Scientist: What is the target, and where does the binder sit?

Colleague: It is a 4-vinyl reductase (4VR) domain-containing protein from a Candidatus Helarchaeota archaeon. The site is mostly helical, mixing hydrophobic and charged side chains. Every structure and change in binding here is computed, not measured.

Scientist: The target sequence is: MEIFTGELPFIELKREDMLKVKWSRSILPIIYGYIMPMIKEKWGTEKGIVKLKEFGHRVMEDLLLYWTPKGNTIKKILQDTYKTHFFIKLHKIKEFKKETPRKWLVYDDNCILCWEGVEETEIHYCIALGGAIEFLLNSLNQSGYKNIPKVVVNTIASKARGDKLCTHEIIEVI

Our 72-residue minibinder starts as: FFDSTKEIILELIFFFKQLINLFRDDGMSKEELKKIVDTIYNKAKKKFKKNKNIDKILDYLRKYFFQTIEKN

Modelled complex:
């Protein structure tokens, strides 16, 4: 896959100015809201889920070429990731310390992908985000992070499906 | 973190590039891919019509993705 090597035009906007115009919150839902009906029509529910997860993997693979998260635990890594790329303070990660395999639940009440009035669907819109988390954590495990196991991430709730929160379940692979 | 507009735009480029690739890998034609770009471009232009710097960003992104689609 080709790495972006182009030069962006000079733009005198600061990050704070982009946040004021809600750039990410406005542009991503426009893109995703237009694309989701096409995914559903083309691949249906089962294959659409697989494709969305793969899409999330590809996006995170690109991001990791230019960025490495701060932190050395799943909680800290995901807090940094959400702050850096989604501009939200992710406070709610629940770790199930006594379960085998180990499990975490990531709760997102401000999900960037299904924020602005996406229609309820059979597919959780934020599966792509779950795929990105999955790729991130598995890449860190493969790089030797001792506190990050190999994982599977399942998106089990989303605002696009009518839930109050978007929820990603992270399960250790034994 | 991203302290500049450049980094936020790069995230969008990676996001949309992979969306285009998802459909291209499944055989969508160059003309259909360009229609997706134009549709999103026009929706975004309406949303940000009062911001001339964002207008320039959108024009650049449209050109970039049209060229990327033609290249592949």
């Amino acid at each position: 896959m080709e790495i972006f090597t182009g030069e962006l035009p000079f733009i005198e906007l600061k990050r704070e100015d982009m946040l004021k115009v809600k750039w990410s919150r406005s542009i991503l839902p426009i893109i995703y809201g237009y694309i989701m009906p096409m995914i559903k029509e083309k691949w249906g529910t089962e294959k659409g889920i697989v494709k969305l997860k793969e899409f999330g993997h590809r996006v995170m693979e690109d991001l990791l070429l230019y960025w490495t998260p701060k932190g050395n635990t799943i909680k800290k890594i995901l807090q940094d990731t959400y702050k850096t790329h989604f501009f939200i303070k992710l406070h709610k990660i629940k770790e199930f310390k006594k379960e085998t395999p180990r499990k975490w639940l990531v709760y997102d009440d401000n999900c960037i992908l299904c924020w602005e009035g996406v229609e309820e669907t059979e597919i959780h819109y934020c599966i792509a985000l779950g795929g990105a988390i999955e790729f991130l954590l598995n890449s860190l495990n493969q790089s030797g992070y001792k506190n990050i196991p190999k994982v599977v991430v399942n998106t089990i709730a989303s605002k696009a499906r009518g839930d109050k929160l978007c929820t990603h379940e992270i399960i250790e692979v034994i | 973190f991203f302290d500049s507009t450049k980094e936020i735009i790069l995230e969008l480029i990676f996001f949309f590039k992979q969306l285009i690739n998802l459909f291209r890998d499944d055989g969508m034609s160059k003309e259909e891919l360009k229609k997706i770009v134009d549709t999103i471009y026009n929706k975004a232009k309406k949303k940000f019509k009062k911001n001339k710097n964002i207008d320039k960003i959108l024009d650049y992104l449209r050109k970039y993705f049209f060229q990327t689609i033609e290249k592949n």

Each mutant is compared with the best design so far, the parent sequence. How does binding shift, if at all, with A44Y?

Colleague: It is predicted to shift downward. Alanine in binder helix 2 only grazes target I27 and I30. Tyrosine presses against both and I31, hydrogen-bonding to I27's backbone, but the binder moves, suggesting the ring fits awkwardly.

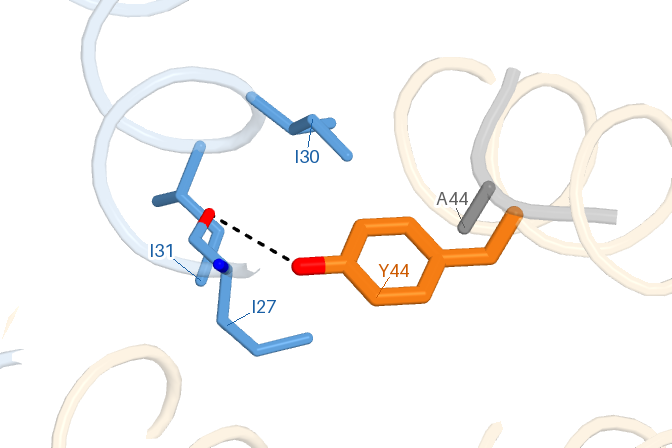
A44Y beside target I27, I30 and I31, with the old side chain gray, the new orange and target residues blue. Only one of the repeated predictions is pictured each time, with dashes for its possible hydrogen bonds; some don't hold up in repeat predictions, and the text doesn't count them.

Scientist: Verdict on F2S+E7Y?

Colleague: Predicted beneficial, so this becomes the parent sequence. In helix 1, glutamate 7 has no stable partner, whereas tyrosine lies against target D17 and K20 in a shifted pose. Serine 2 gives up faint contacts with target T84 and H85. The tyrosine's added surface may help, though neither edit is isolated.

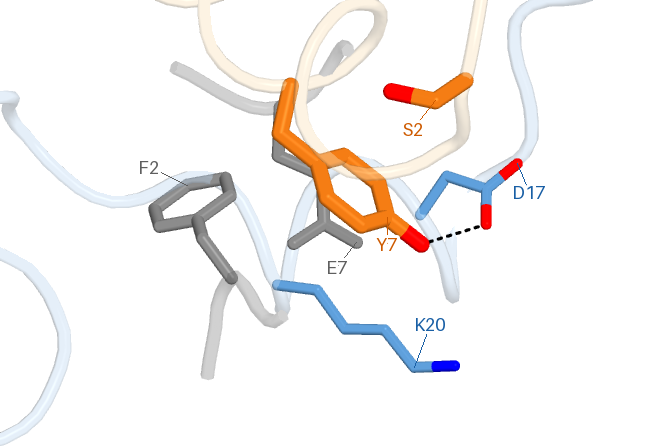
E7Y and F2S with target D17 and K20, the old binder overlaid on the new pose.

Scientist: Predict the consequence of I40L for target engagement.

Colleague: Probably no change, so the parent sequence stays. Both side chains reach from helix 2 to target I35 and M38, and leucine adds Y34. Their similar size and greasiness may make them interchangeable.

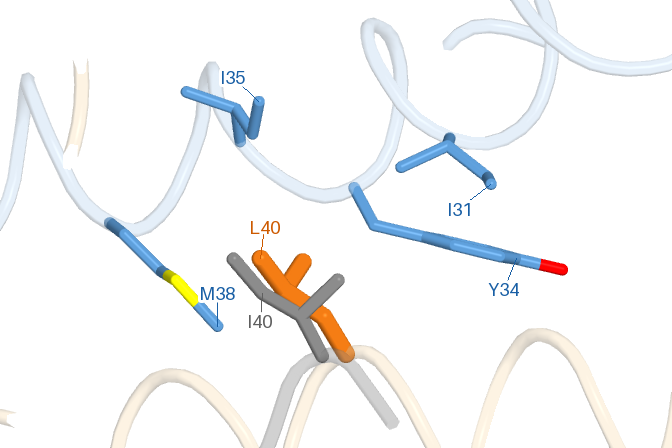
I40L with target I31, Y34, I35 and M38.

Scientist: How does binding shift with F14M+N21I?

Colleague: Downward, by prediction. Binder F14 meets target M18, L63 and Y66, while methionine keeps only M18. Position 21 stays peripheral either way. The lost hydrophobic contacts may be the cost, but the edits aren't separated.

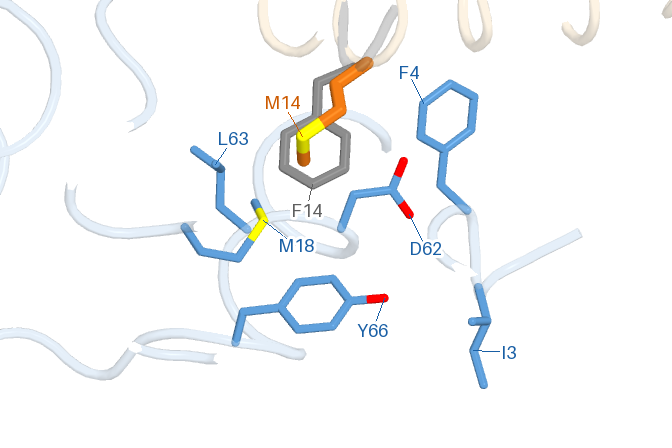
F14M with target M18, L63 and Y66.

Scientist: Verdict on L22W?

Colleague: Strongly detrimental in the prediction. This helix 1 leucine nestles against target W43, K51 and E54. Tryptophan trades E54 for I39, F55 and R58, and the binder shifts. Its bulk probably disturbs the wider fit.

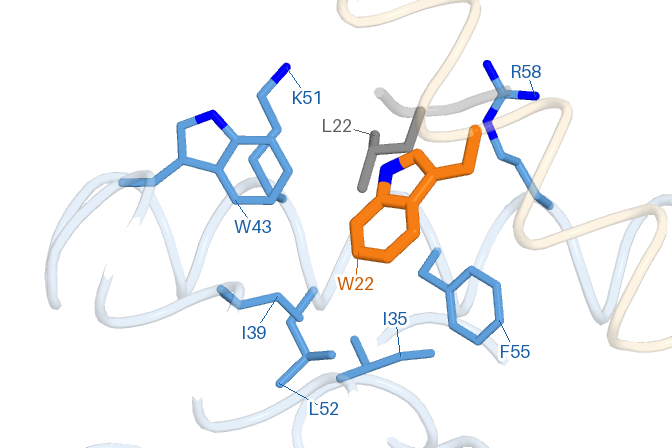
L22W with target I39, W43, K51, F55 and R58.

Scientist: What should K6F+L22N do to engagement?

Colleague: Probably weaken it greatly. Phenylalanine 6 loses lysine's faint contacts with target I11 and D17. Asparagine 22 leaves target W43, K51 and E54 for F55 and R58 as the pose changes. A polar amide plausibly replaces leucine poorly beside W43.

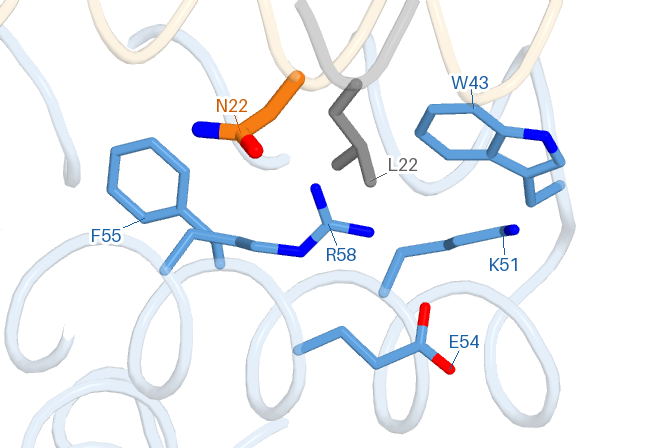
L22N with target W43, K51, E54, F55 and R58.

Scientist: Which way does binding move with I9L+F23I?

Colleague: Sharply downward, as modelled. Position 9 exchanges target F4 and F10 for I11. Binder F23 rests against target K42 and W43, whereas isoleucine meets I35 and M38 and hydrogen-bonds through its backbone to K42. Both positions lose aromatic partners in the altered pose, so either could matter.

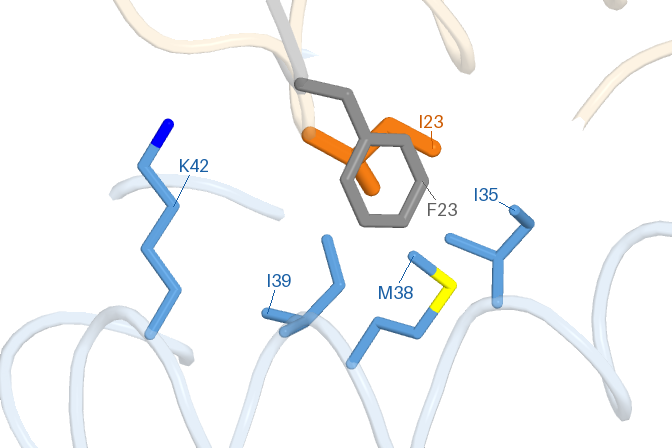
F23I with target I35, M38, I39 and K42, the old binder overlaid on the new pose.

Scientist: Verdict on L22E+Y60I?

Colleague: Predicted to be very detrimental. Glutamate 22 forms a salt bridge with target K51, but loses W43 and approaches negatively charged E54. In helix 3, Y60 covers target F4, L8 and F10, while isoleucine merely brushes P9, F10 and I11. Repulsion and lost packing may both contribute.

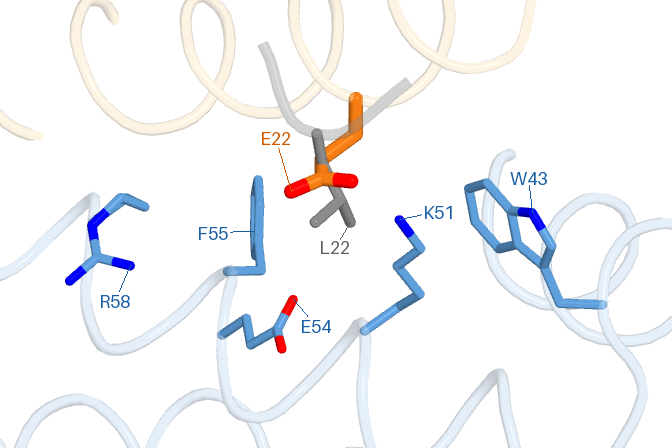
L22E with target W43, K51, E54 and F55.

Scientist: Predict the consequence of A44Q.

Colleague: Probably weaker engagement. Alanine now skims target I31 and Y34. Glutamine leans on Y34, but binder I40 loses target M38 and binder K47 loses target I30. Together with the tyrosine mutant, this suggests little room here.

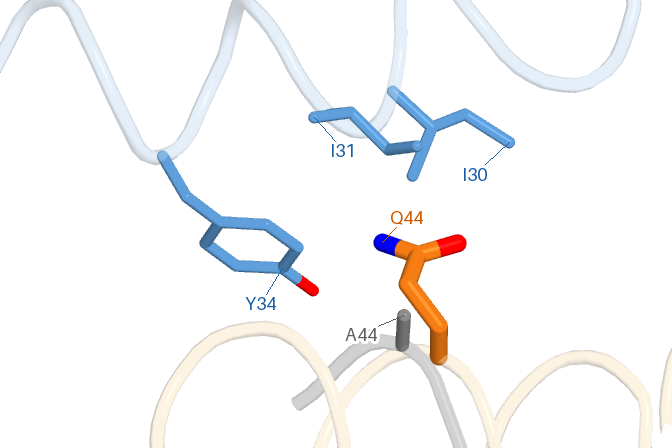
A44Q with target I30, I31 and Y34.

Scientist: Does binding shift with Q18E?

Colleague: No shift is predicted, so glutamine stays. Both residues lie against target F55, R58 and V59. Glutamate loses the hydrogen bond to target D62 and brings like charge near it and E2. The contacts don't explain why that is tolerated.

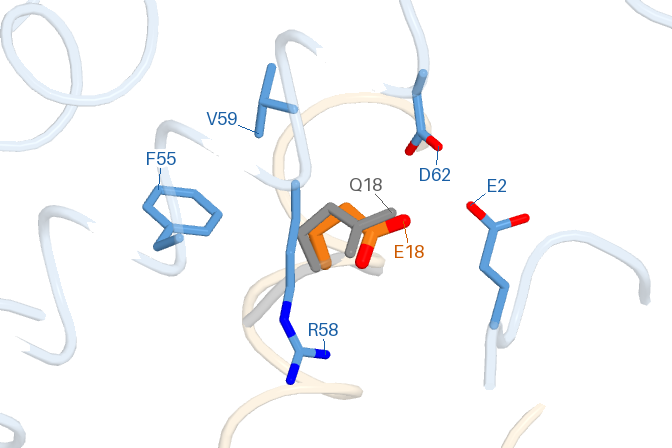
Q18E with target E2, F55, R58, V59 and D62.

Scientist: Verdict on F1M+Y60L?

Colleague: Detrimental, the prediction says. Binder position 1 loses target F10 and only skims L13. Leucine 60 keeps target F4 and gains P9, but releases L8 and F10 as the binder moves. Aromatic rings may cover this stretch better.

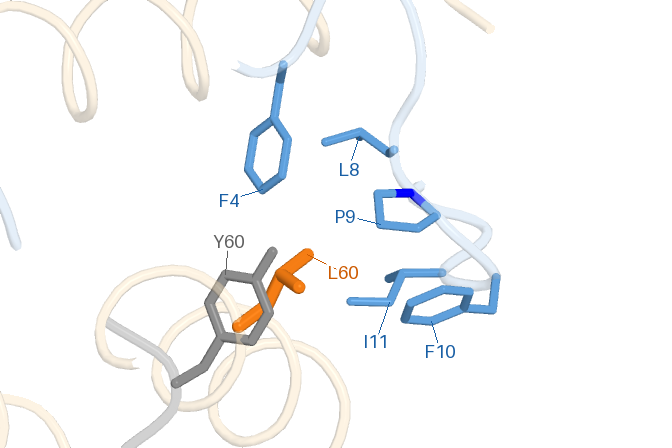
Y60L with target F4, L8, P9 and F10.

Scientist: What do you expect from K17F+Q18W?

Colleague: Probably much weaker engagement. Phenylalanine 17 swaps lysine's salt bridge with target D62 for contacts with M1, I3 and F4. Tryptophan 18 still hydrogen-bonds to target D62 but loses R58, and the pose shifts. The missing charge pair or the added bulk could be responsible.

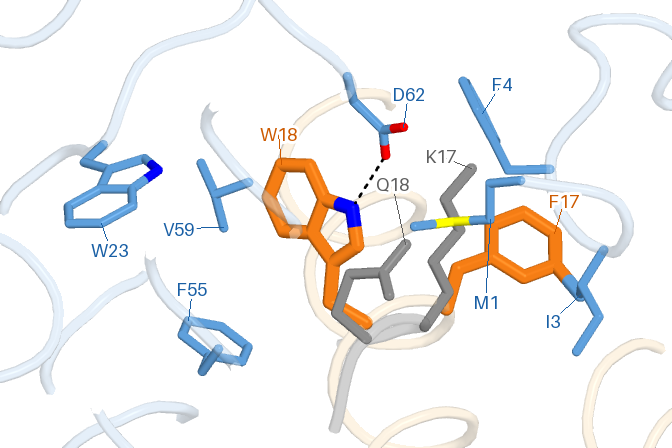
K17F and Q18W with target M1, I3, F4, F55 and D62.

Scientist: How does binding respond to Y60E+Q67K?

Colleague: It is predicted to fall. Glutamate 60 keeps only target F10, losing F4 and L8, while position 67 has no lasting contact before or after. A charge likely suits that hydrophobic patch poorly, though no mutant changes Y60 alone.

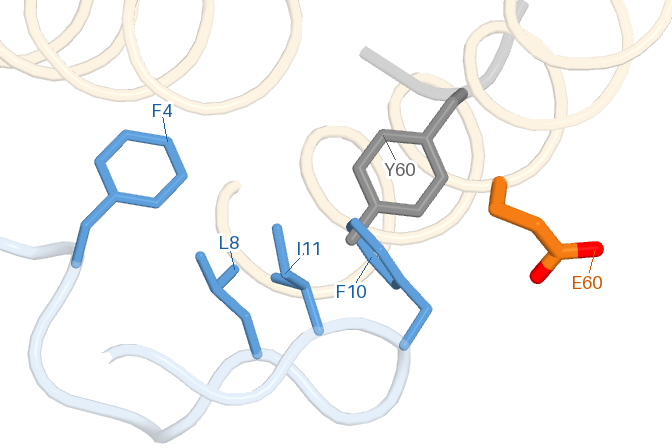
Y60E with target F4, L8, F10 and I11.

Scientist: Verdict on L12R+F14I?

Colleague: Detrimental, as computed. Arginine 12 keeps leucine's target partners I27 and L28, adding W23 and a hydrogen bond to S24's backbone. Isoleucine 14 trades target M18 for V59 and D62. The binder shifts and its Y7 loses target D17 and K20, perhaps outweighing those gains.

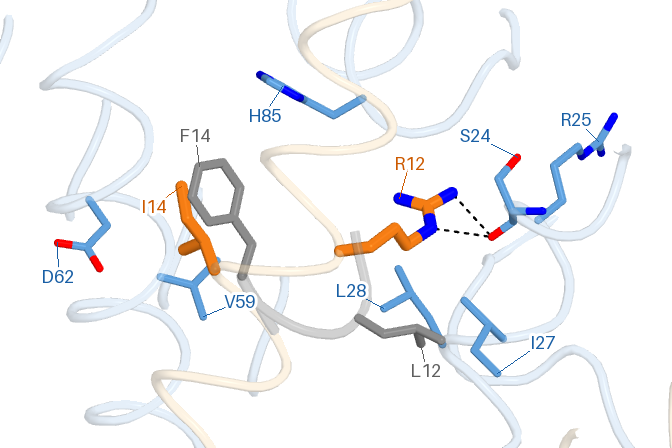
L12R and F14I with target S24, I27, L28, V59 and D62.

Scientist: Predict the effect of E11Q+D26T on engagement.

Colleague: Probably far weaker. Binder E11 lies along target V21 through S24, hydrogen-bonding to S24's backbone. In a changed pose, glutamine bonds instead to target H85 and T84's backbone. Threonine 26 stays beside target K42 and W43 but forfeits aspartate's salt bridge with K42. Either change could hurt.

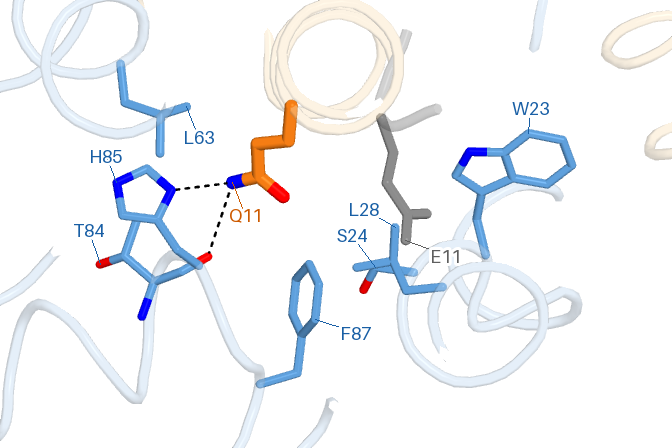
E11Q with target W23, S24, T84 and H85.

Scientist: How does binding shift, if at all, with E11M?

Colleague: Upward in the prediction, making this the parent sequence. Methionine leaves target V21 through S24 and settles against L28. The binder repositions, and its Y7 exchanges target D17 and K20 for partners including M18 and H85. A flexible, nonpolar side chain seems to suit L28's surroundings, even at the price of a hydrogen bond.

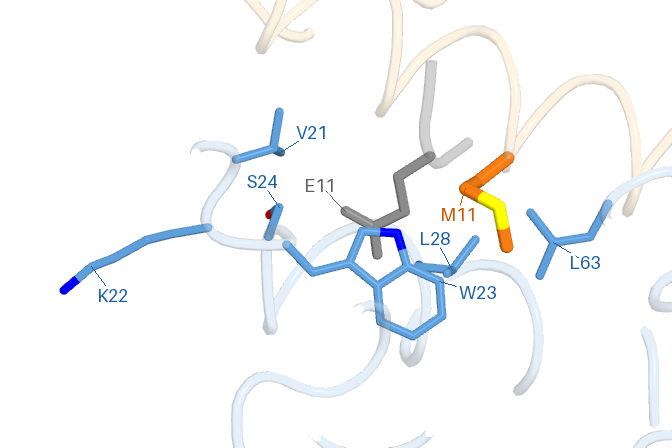
E11M with target V21, K22, W23, S24 and L28.

Scientist: Verdict on F15Y?

Colleague: Predicted detrimental. Binder F15 sits among target L28, Y32, I35, F55 and V59. Tyrosine gains W23 but loses Y32, I35 and F55. Its hydroxyl is probably unwelcome in so hydrophobic a pocket.

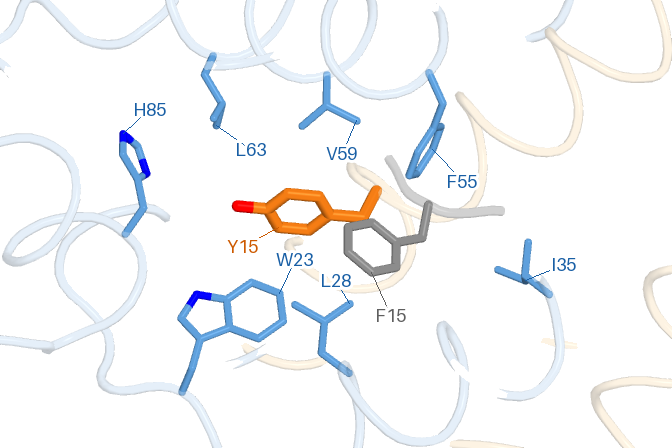
F15Y with target W23, L28, I35, F55 and V59.

Scientist: Predict the consequence of F14I+F48Y.

Colleague: Probably stronger engagement, and both edits join the parent sequence. Isoleucine 14 keeps target D62 and gains V59, releasing L8, L63 and Y66. In helix 2, either ring at 48 meets target I27 and I30. These contacts don't explain the gain. F14I also appears in a losing pair, so its companion edit or the background may matter.

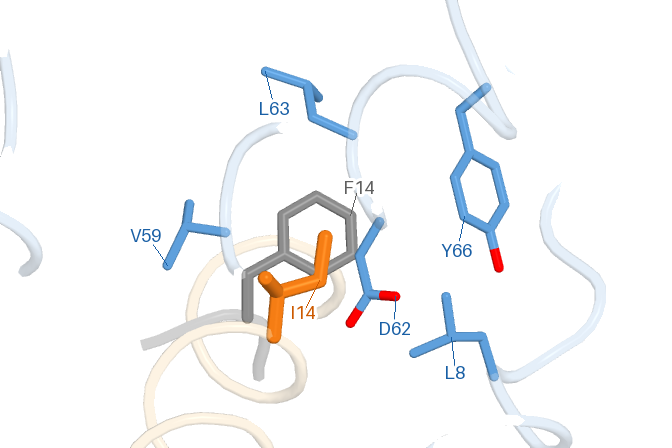
F14I with target L8, V59, D62, L63 and Y66.

Scientist: Which design is best overall?

Colleague: The one carrying F2S+E7Y+E11M+F14I+F48Y, predicted to bind far better than the start, with a confidently modelled interface. Its sequence is: FSDSTKYIILMLIIFFKQLINLFRDDGMSKEELKKIVDTIYNKAKKKYKKNKNIDKILDYLRKYFFQTIEKN

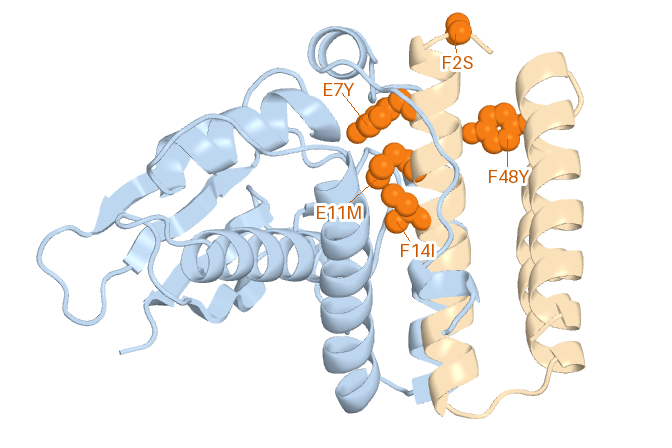
The final complex, target pale blue and binder pale orange, with side chains that differ from the start as orange spheres.

Scientist: So what does this target want from a binder?

Colleague: The predictions favor a hydrophobic face on binder helix 1: methionine at 11 against target L28, phenylalanine at 15 among L28, I35 and V59, and leucine at 22 beside W43. Paired edits lend less direct support to tyrosine at 7, which hydrogen-bonds to target H85, and phenylalanine at 23 against M38, K42 and W43.

Around that face, binder K17, D25 and D26 form modelled salt bridges with target D62, R58 and K42, respectively. Helix 2 accepts isoleucine or leucine at 40 and lays an aromatic ring at 48 against target I27 and I30, while helix 3 covers target F4.

The predictions disfavor enlarging binder A44, adding a hydroxyl at 15, or putting tryptophan at 22. Mutants with polar residues at 22 or without tyrosine at 60 also fare worse, though always with a second edit. Extra contacts at one position are no guarantee of a better overall fit.